# Substitutions in a nanobody against a Chloroflexota response regulator

The binder covered a patch of the target built from a β-strand, the loops on either side and parts of neighboring helices. This surface, on a response regulator from a Chloroflexota bacterium, mixed exposed backbone and hydrophobic side chains with several arginines.

Target sequence: MRRILLVEDDAEAVRMLGYALRENGYEVAEAATGHLALAQVARRDPDLILLDLFLSGGMNGGEFLAQYRRAGGRAKVIVISGAARADPIARDLVVDEFVGKPFDLERLLESVRRFAYG

Starting nanobody (VHH): QVQLVESGGGSVQAGGSLRLSCAASGSTSDIDWVGWFRQAPGKEREGVAALDTDDGNTYYANSVKGRFTVSLDNAKNTVYLQMNSLKPEDTALYYCAALVELSDSGDGYSARNYWGQGTQVTVSA

The predicted pose of the binder on its target:
């Protein structure tokens, strides 16, 4: 079973995405903050991270990803962002795909399948 | 789908220059960003230089500003990285990357990063 870490501070989004991912056979861990996401990956490295760059509560998603990579983290990463186009911050990050909000759930699940198993 | 093939790596003494090339093929009209990353042994892969294909703006890591120049030849679908004043700290496997737009209207924005296999750059003291 492939493991996904969902890093998102919007509880409704977490509930919807978490349900959809579990229905598609994934094990899902959730983190509402960058600090909690770091704790999750330290405990168990996921196959894929779904990451919202704009987290409230201190550590943003970009900071989380930078620290994760510095510590040797190798999970595939899909960034979910409110930006209409990947902005300059994307050029510094080692990520596999960007997905803007609002997003098509079916398309997102296809990308998850590609990177969780690929 | 985009395929990227790097070339131009090699060995050079400190203070020297190299020019890396990255030939892009496939569905290249939807590329939003092209750029270069590098990974030294035992280190994370890091961004080096990037070019926004929409407005032509370029971006550089602080460690390479003033020494490296990224450019794009649209006619050849080839991205270049001119590396001058090379230092031993620049030794790494250099990867070309292209961020390719998958969808941008009606269904929201999405883009996927495609990576080359990398070309080795070694700078001797």
């Amino acid at each position: 079973m492939r493991r996904i870490l969902l890093v998102e501070d919007d509880a409704e989004a977490v509930r919807m995405l978490g349900y959809a991912l579990r229905e598609n056979g994934y094990e899902v861990a959730e983190a509402a903050t960058g600090h909690l996401a770091l704790a999750q990956v330290a405990r168990r490295d996921p196959d894929l991270i779904l990451l919202d760059l704009f987290l409230s509560g201190g550590m943003n998603g970009g900071e989380f990803l930078a620290q994760y990579r510095r510590a040797g983290g190798r999970a595939k990463v899909i960034v979910i962002s409110g930006a209409a186009r990947a902005d300059p911050i994307a050029r510094d990050l080692v990520v596999d795909e960007f997905v803007g909000k609002p997003f098509d759930l079916e398309r997102l699940l296809e990308s998850v399948r590609r990177f969780a198993y690929g | 789908q985009v395929q990227l093939v790097e070339s131009g790596g090699g060995s050079v003494q400190a203070g020297g220059s190299l020019r890396l090339s990255c030939a892009a093929s496939g569905s290249t009209s939807d590329i939003d960003w092209v750029g270069w990353f590098r990974q030294a042994p035992g280190k994370e892969r890091e961004g080096v230089a990037a070019l926004d294909t929409d407005d032509g703006n370029t971006y550089y890591a602080n460690s390479v500003k003033g020494r490296f120049t990224v450019s794009l030849d649209n006619a050849k679908n080839t991205v270049y990285l001119q590396m001058n004043s090379l230092k031993p700290e620049d030794t790494a496997l250099y990867y070309c990357a292209a961020l390719v737009e998958l969808s941008d209207s009606g269904d929201g924005y999405s883009a996927r990063n495609y990576w080359g296999q990398g070309t080795q750059v070694t700078v001797s003291a």

All structures and outcomes here are a model's predictions, plausible but never checked by experiment. Numbering is sequential along each chain and follows no antibody scheme. Each mutant was made from, and compared with, the best design so far, called the template.

## Trp33Gln

The binder's Trp33, in CDR1, rested against target Arg91. The Trp33Gln mutant was predicted to bind about as well as the template. Gln33 hydrogen-bonded to the backbone of target Ala86, while binder Tyr109 lost its contacts with that residue and Trp115 left target Val94. Gains and losses probably offset each other.

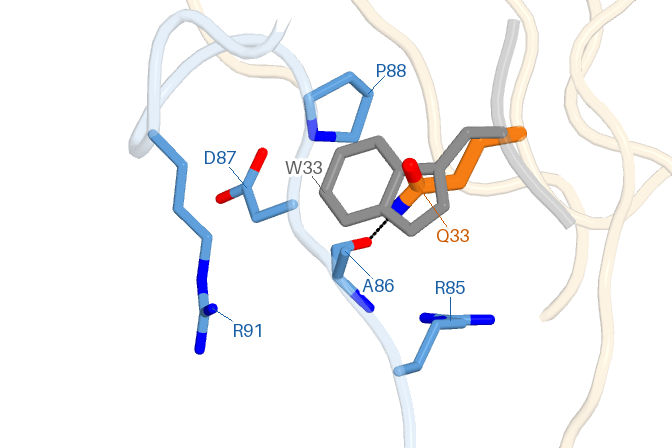
Trp33Gln near target Ala86 and Arg91, with the old side chain gray, the new one orange and target residues blue. Here and below, any dashes link polar atoms that lie close in one sampled model; the text follows the consensus of the predictions, so the two can differ.

## Asp107Phe

Asp107, in the binder's CDR3, only grazed target Pro102, Phe103 and Asp104. Against the template, Asp107Phe left predicted binding essentially unchanged. The ring settled on target Pro102 and Asp104, and binder Leu99 reached target Ala86, but this extra packing apparently added little.

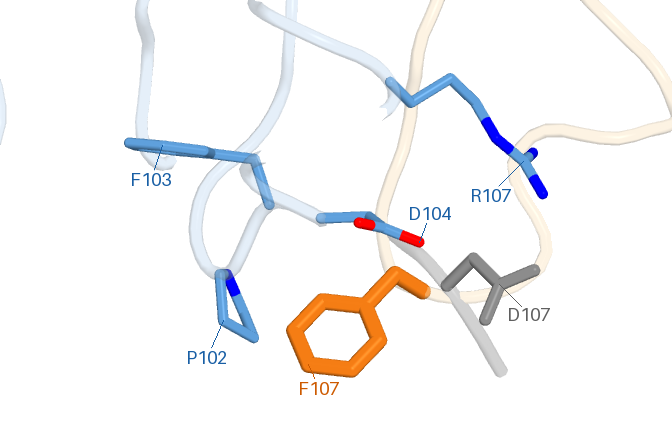
Asp107Phe beside target Pro102, Phe103 and Asp104.

## Ser110Tyr

The binder's Ser110, also in CDR3, brushed target Phe98, Val99 and Arg107. With Ser110Tyr, the model suggested, the nanobody might well bind much as before. Tyrosine lay against target Val99 and Arg107 and hydrogen-bonded to the backbone of target Asp104. Burying its hydroxyl may have cost what the bond earned.

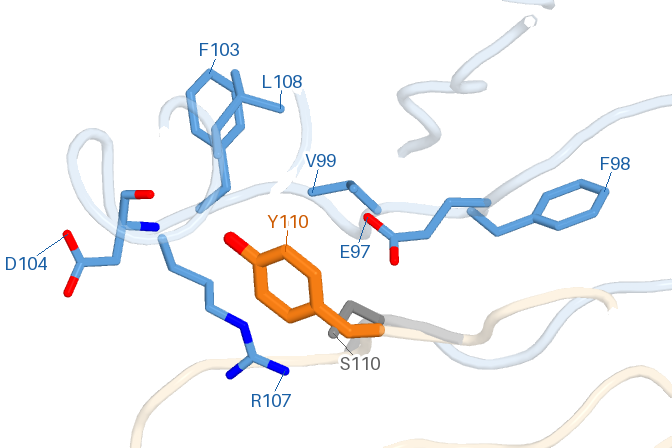
Ser110Tyr with target Val99, Asp104 and Arg107.

## Tyr109Leu

Binder Tyr109, in CDR3, lay along target Ala84, Arg85 and Ala86. It hydrogen-bonded to the Ala86 backbone, and its own backbone paired with target Gly100. Tyr109Leu looked like a far worse binder than the template in the prediction. No reliable pose emerged. Leucine lacks both the flat ring and the hydroxyl, so it probably could not span this site.

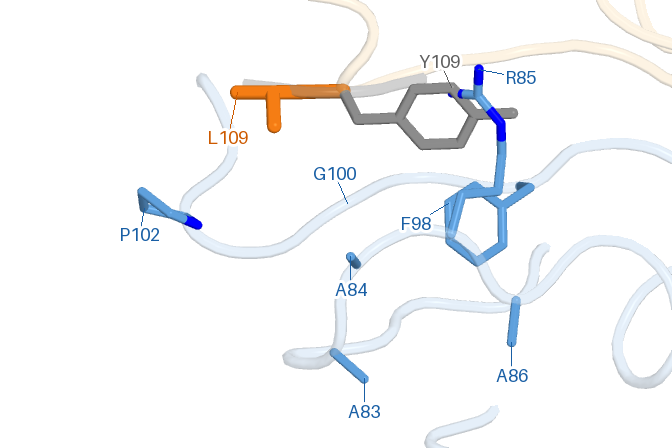
Tyr109Leu near target Ala84, Arg85, Ala86 and Gly100.

## Leu102Arg

Leu102, in the binder's CDR3, made slight contact with target Glu97. After Leu102Arg, the modeled grip was about as tight as the template's. Arginine formed salt bridges with target Glu97 and Glu110 and a hydrogen bond to Ser111, while binder Trp115 lost target Val94. Exposed charge pairs compete with water, which may explain the lack of benefit.

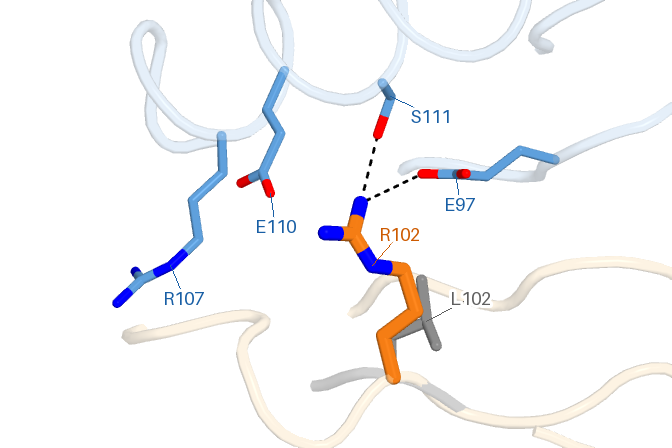
Leu102Arg with target Glu97, Glu110 and Ser111.

## Tyr109Trp

The binder's Tyr109 still bridged the target's Ala84–Ala86 loop and Gly100. When Tyr109Trp was modeled, the complex was stabilized, and this mutant became the template. Tryptophan kept the Gly100 backbone bond and packed against target Ala84, Arg85, Phe98, Val99 and Gly100. Its broader ring system probably filled the space between loop and strand more completely.

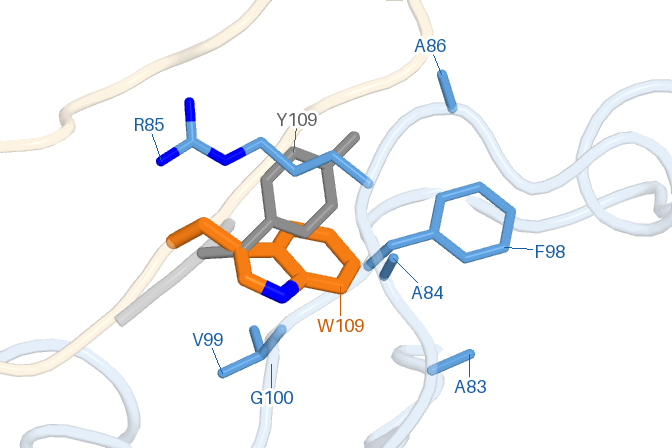
Tyr109Trp among target Ala84, Arg85, Phe98, Val99 and Gly100.

## Ala50Gly

In this template, the binder's CDR2 residue Ala50 just reached target Arg91. The Ala50Gly mutant was expected to bind far less avidly, and the model could not place it with confidence. So light a contact hardly explained the drop. Glycine may instead have loosened the nanobody's own β-strand.

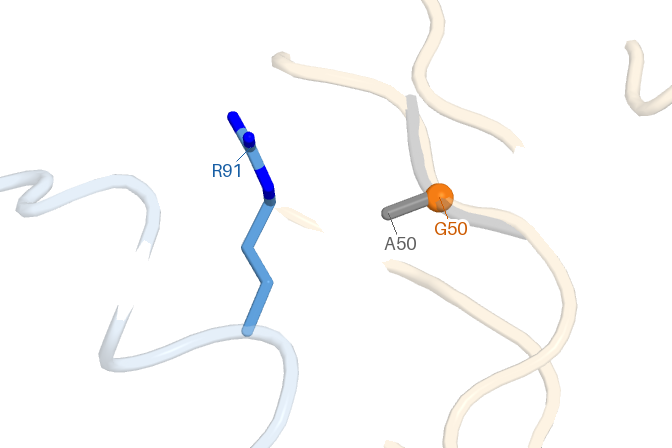
Ala50Gly, overlaid on the template's pose, near target Arg91.

## Arg112Asn

Binder Arg112, in CDR3, packed against target Glu97, Arg114 and Phe115, forming a salt bridge with Glu97 despite the like charge of Arg114 nearby. Against the template, Arg112Asn was predicted to make a much poorer binder. It had no dependable pose. Short, neutral asparagine presumably supplied neither the charge pair nor the reach.

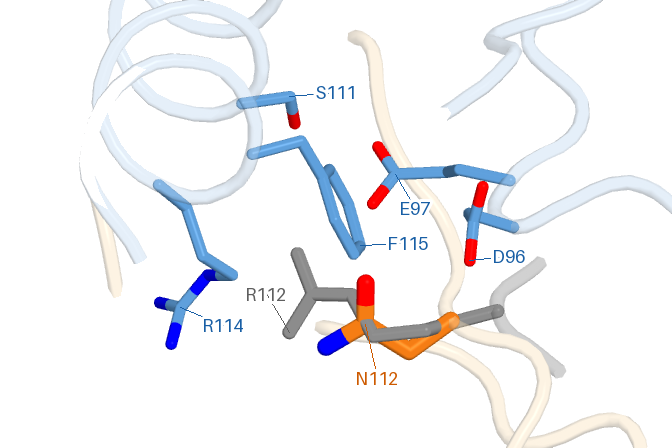
Arg112Asn, overlaid on the template's pose, with target Glu97, Arg114 and Phe115.

## Ser103Ala

Ser103, in the binder's CDR3, skimmed target Arg107. With Ser103Ala, the nanobody might well bind just as before, according to the model. Alanine made no lasting target contact, suggesting that the serine hydroxyl had contributed little.

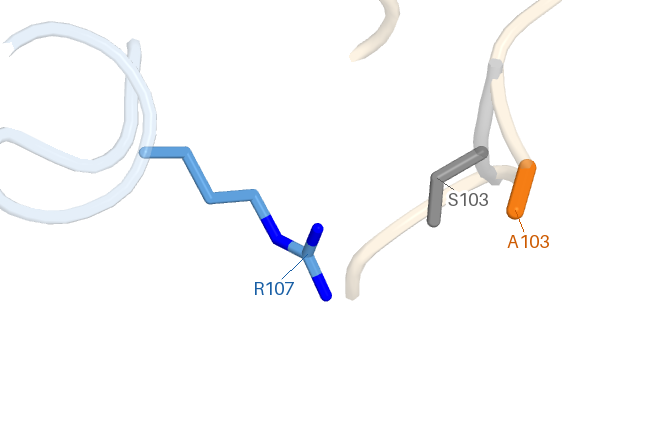
Ser103Ala near target Arg107.

## Asp104Tyr

The binder's own Asp104, in CDR3, had no consistent contact with the target. The Asp104Tyr mutant looked like a much worse binder when modeled. It gave no trustworthy pose, and the contacts offered no explanation. Aspartate may have helped shape the loop, or its charge may have suited this arginine-rich surface.

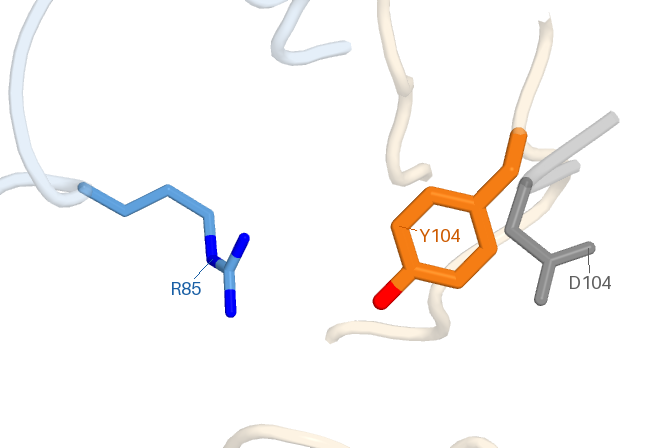
Binder Asp104Tyr shown with target Arg85.

## Ser103Tyr

Binder Ser103 again offered only a glancing contact with target Arg107. After Ser103Tyr, the nanobody was predicted to hold on more tightly than the template, and the substitution was carried forward alongside Trp109. Tyrosine packed against target Arg107, and binder Asp107 no longer sat near the like-charged target Asp104. Aromatic rings pair well with arginine, so the ring probably provided packing that serine and alanine could not, perhaps helped by reduced repulsion.

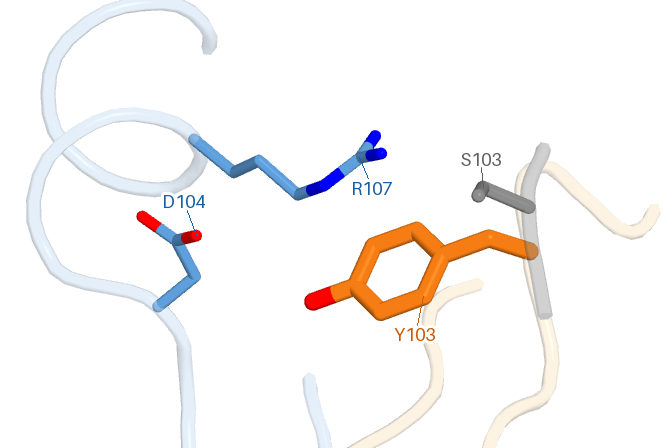
Ser103Tyr with target Asp104 and Arg107.

## Asn113Trp

The binder's Asn113, in CDR3, hydrogen-bonded to the backbone of target Val95, packed against Asp96 and paired with its backbone. When Asn113Trp was modeled, the complex was strongly destabilized. Tryptophan kept the Asp96 backbone bond but merely leaned on Val95. Binder Asp32 and Glu101 gained salt bridges to target Arg85, yet framework Phe37 lost target Arg91 and Asp92, and Glu44 lost its bridge to target Arg70. The bulky ring probably shifted the whole nanobody.

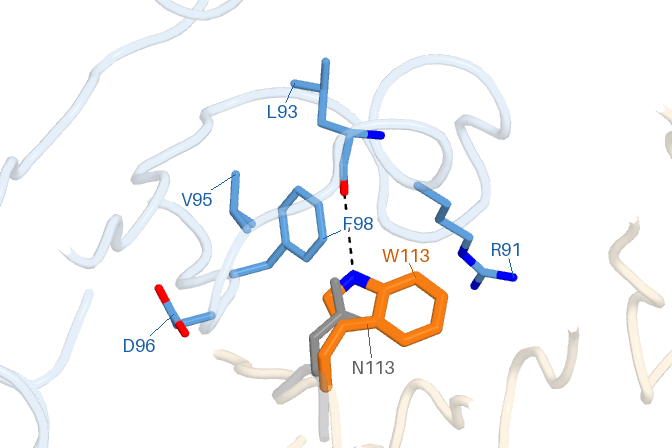
Asn113Trp near target Arg91, Val95 and Asp96.

## Ala50Val

Binder Ala50 now rested on target Arg91. The Ala50Val mutant was expected to bind about as avidly as the template. Valine made the same contact. Considered with glycine, this suggested that the position needed a side chain but gained nothing from a slightly larger one.

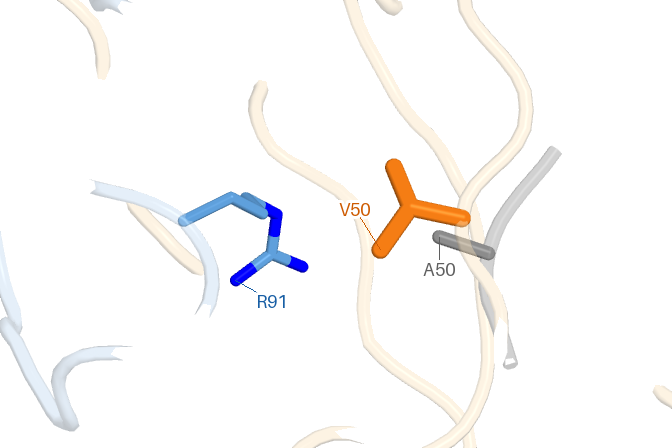
Ala50Val beside target Arg91.

## Arg112Pro

Binder Arg112 retained its salt bridge to target Glu97 and its packing against Arg114 and Phe115. Against the template, Arg112Pro was predicted to leave a far poorer binder. No convincing pose was found. Like asparagine, proline removed the charge and reach, and it may also have distorted the backbone pairing on either side.

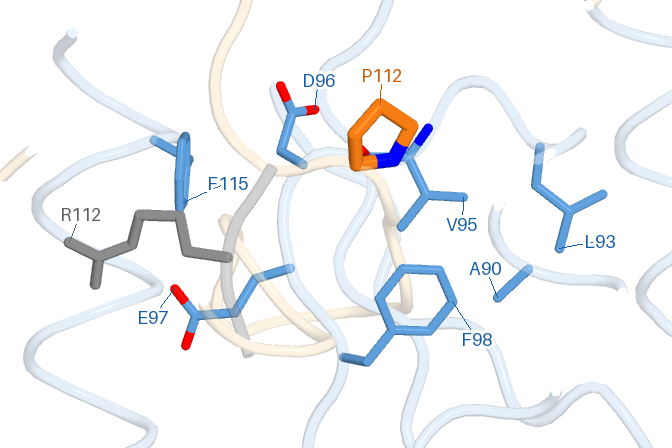
Arg112Pro, overlaid on the template's pose, with target Asp96, Glu97, Phe98 and Phe115.

## Trp109Asn

In this template, binder Trp109 packed against the target's Ala84–Ala86 and Phe98–Gly100 stretches and hydrogen-bonded to the backbones of Ala83, Ala84 and Gly100. With Trp109Asn, the nanobody might well bind far less avidly, the model indicated. Asparagine's only contact was a backbone hydrogen bond to target Arg85. Binder Asp104 gained a salt bridge to target Arg107, but Tyr103 left that arginine, Phe37 lost target Asp92, and Glu44 lost its bridge to target Arg70. As with leucine, removing the aromatic ring apparently removed an anchor.

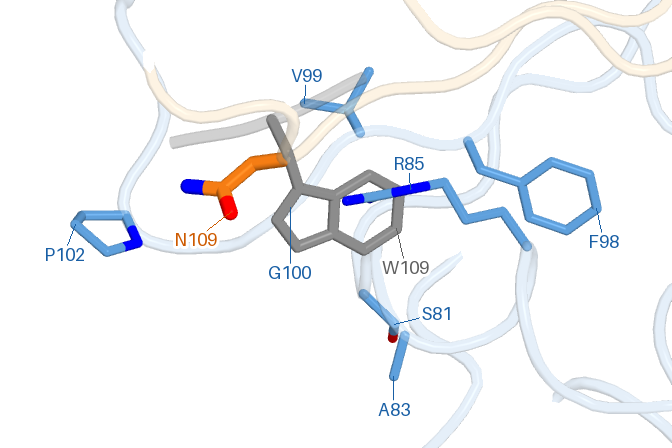
Trp109Asn among target Arg85, Phe98, Val99 and Gly100.

## The resulting design

The best design combined Tyr109Trp and Ser103Tyr. It was predicted to bind far better than the starting nanobody, with moderate confidence in the modeled interface.

Final sequence: QVQLVESGGGSVQAGGSLRLSCAASGSTSDIDWVGWFRQAPGKEREGVAALDTDDGNTYYANSVKGRFTVSLDNAKNTVYLQMNSLKPEDTALYYCAALVELYDSGDGWSARNYWGQGTQVTVSA

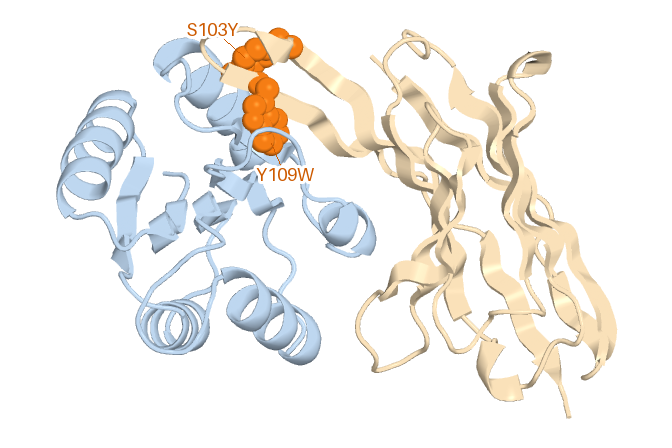
The final complex, with the target pale blue, the binder pale orange and the side chains that differ from the start as orange spheres.

## What this target wants from a binder

The predictions favored a CDR3 running along the target's strand, with binder residues 109, 111 and 113 pairing with the backbones of target Gly100, Phe98 and Asp96. Position 109 needed a large aromatic, preferably tryptophan. Position 112 favored a long, positive arginine facing target Glu97, and 113 a compact asparagine able to bond to the target's Val95 backbone. Tyrosine at 103 added useful packing on target Arg107, while alanine or valine sufficed at 50, beside target Arg91. Framework Phe37, Glu44, Arg45 and Trp115 also contacted the target but were never varied.

The predictions argued against non-aromatic residues at binder position 109, shortening Arg112, bulk at 113, glycine at 50 and tyrosine in place of the binder's Asp104. Extra contacts from positions 102, 107 and 110 brought no clear computed gain.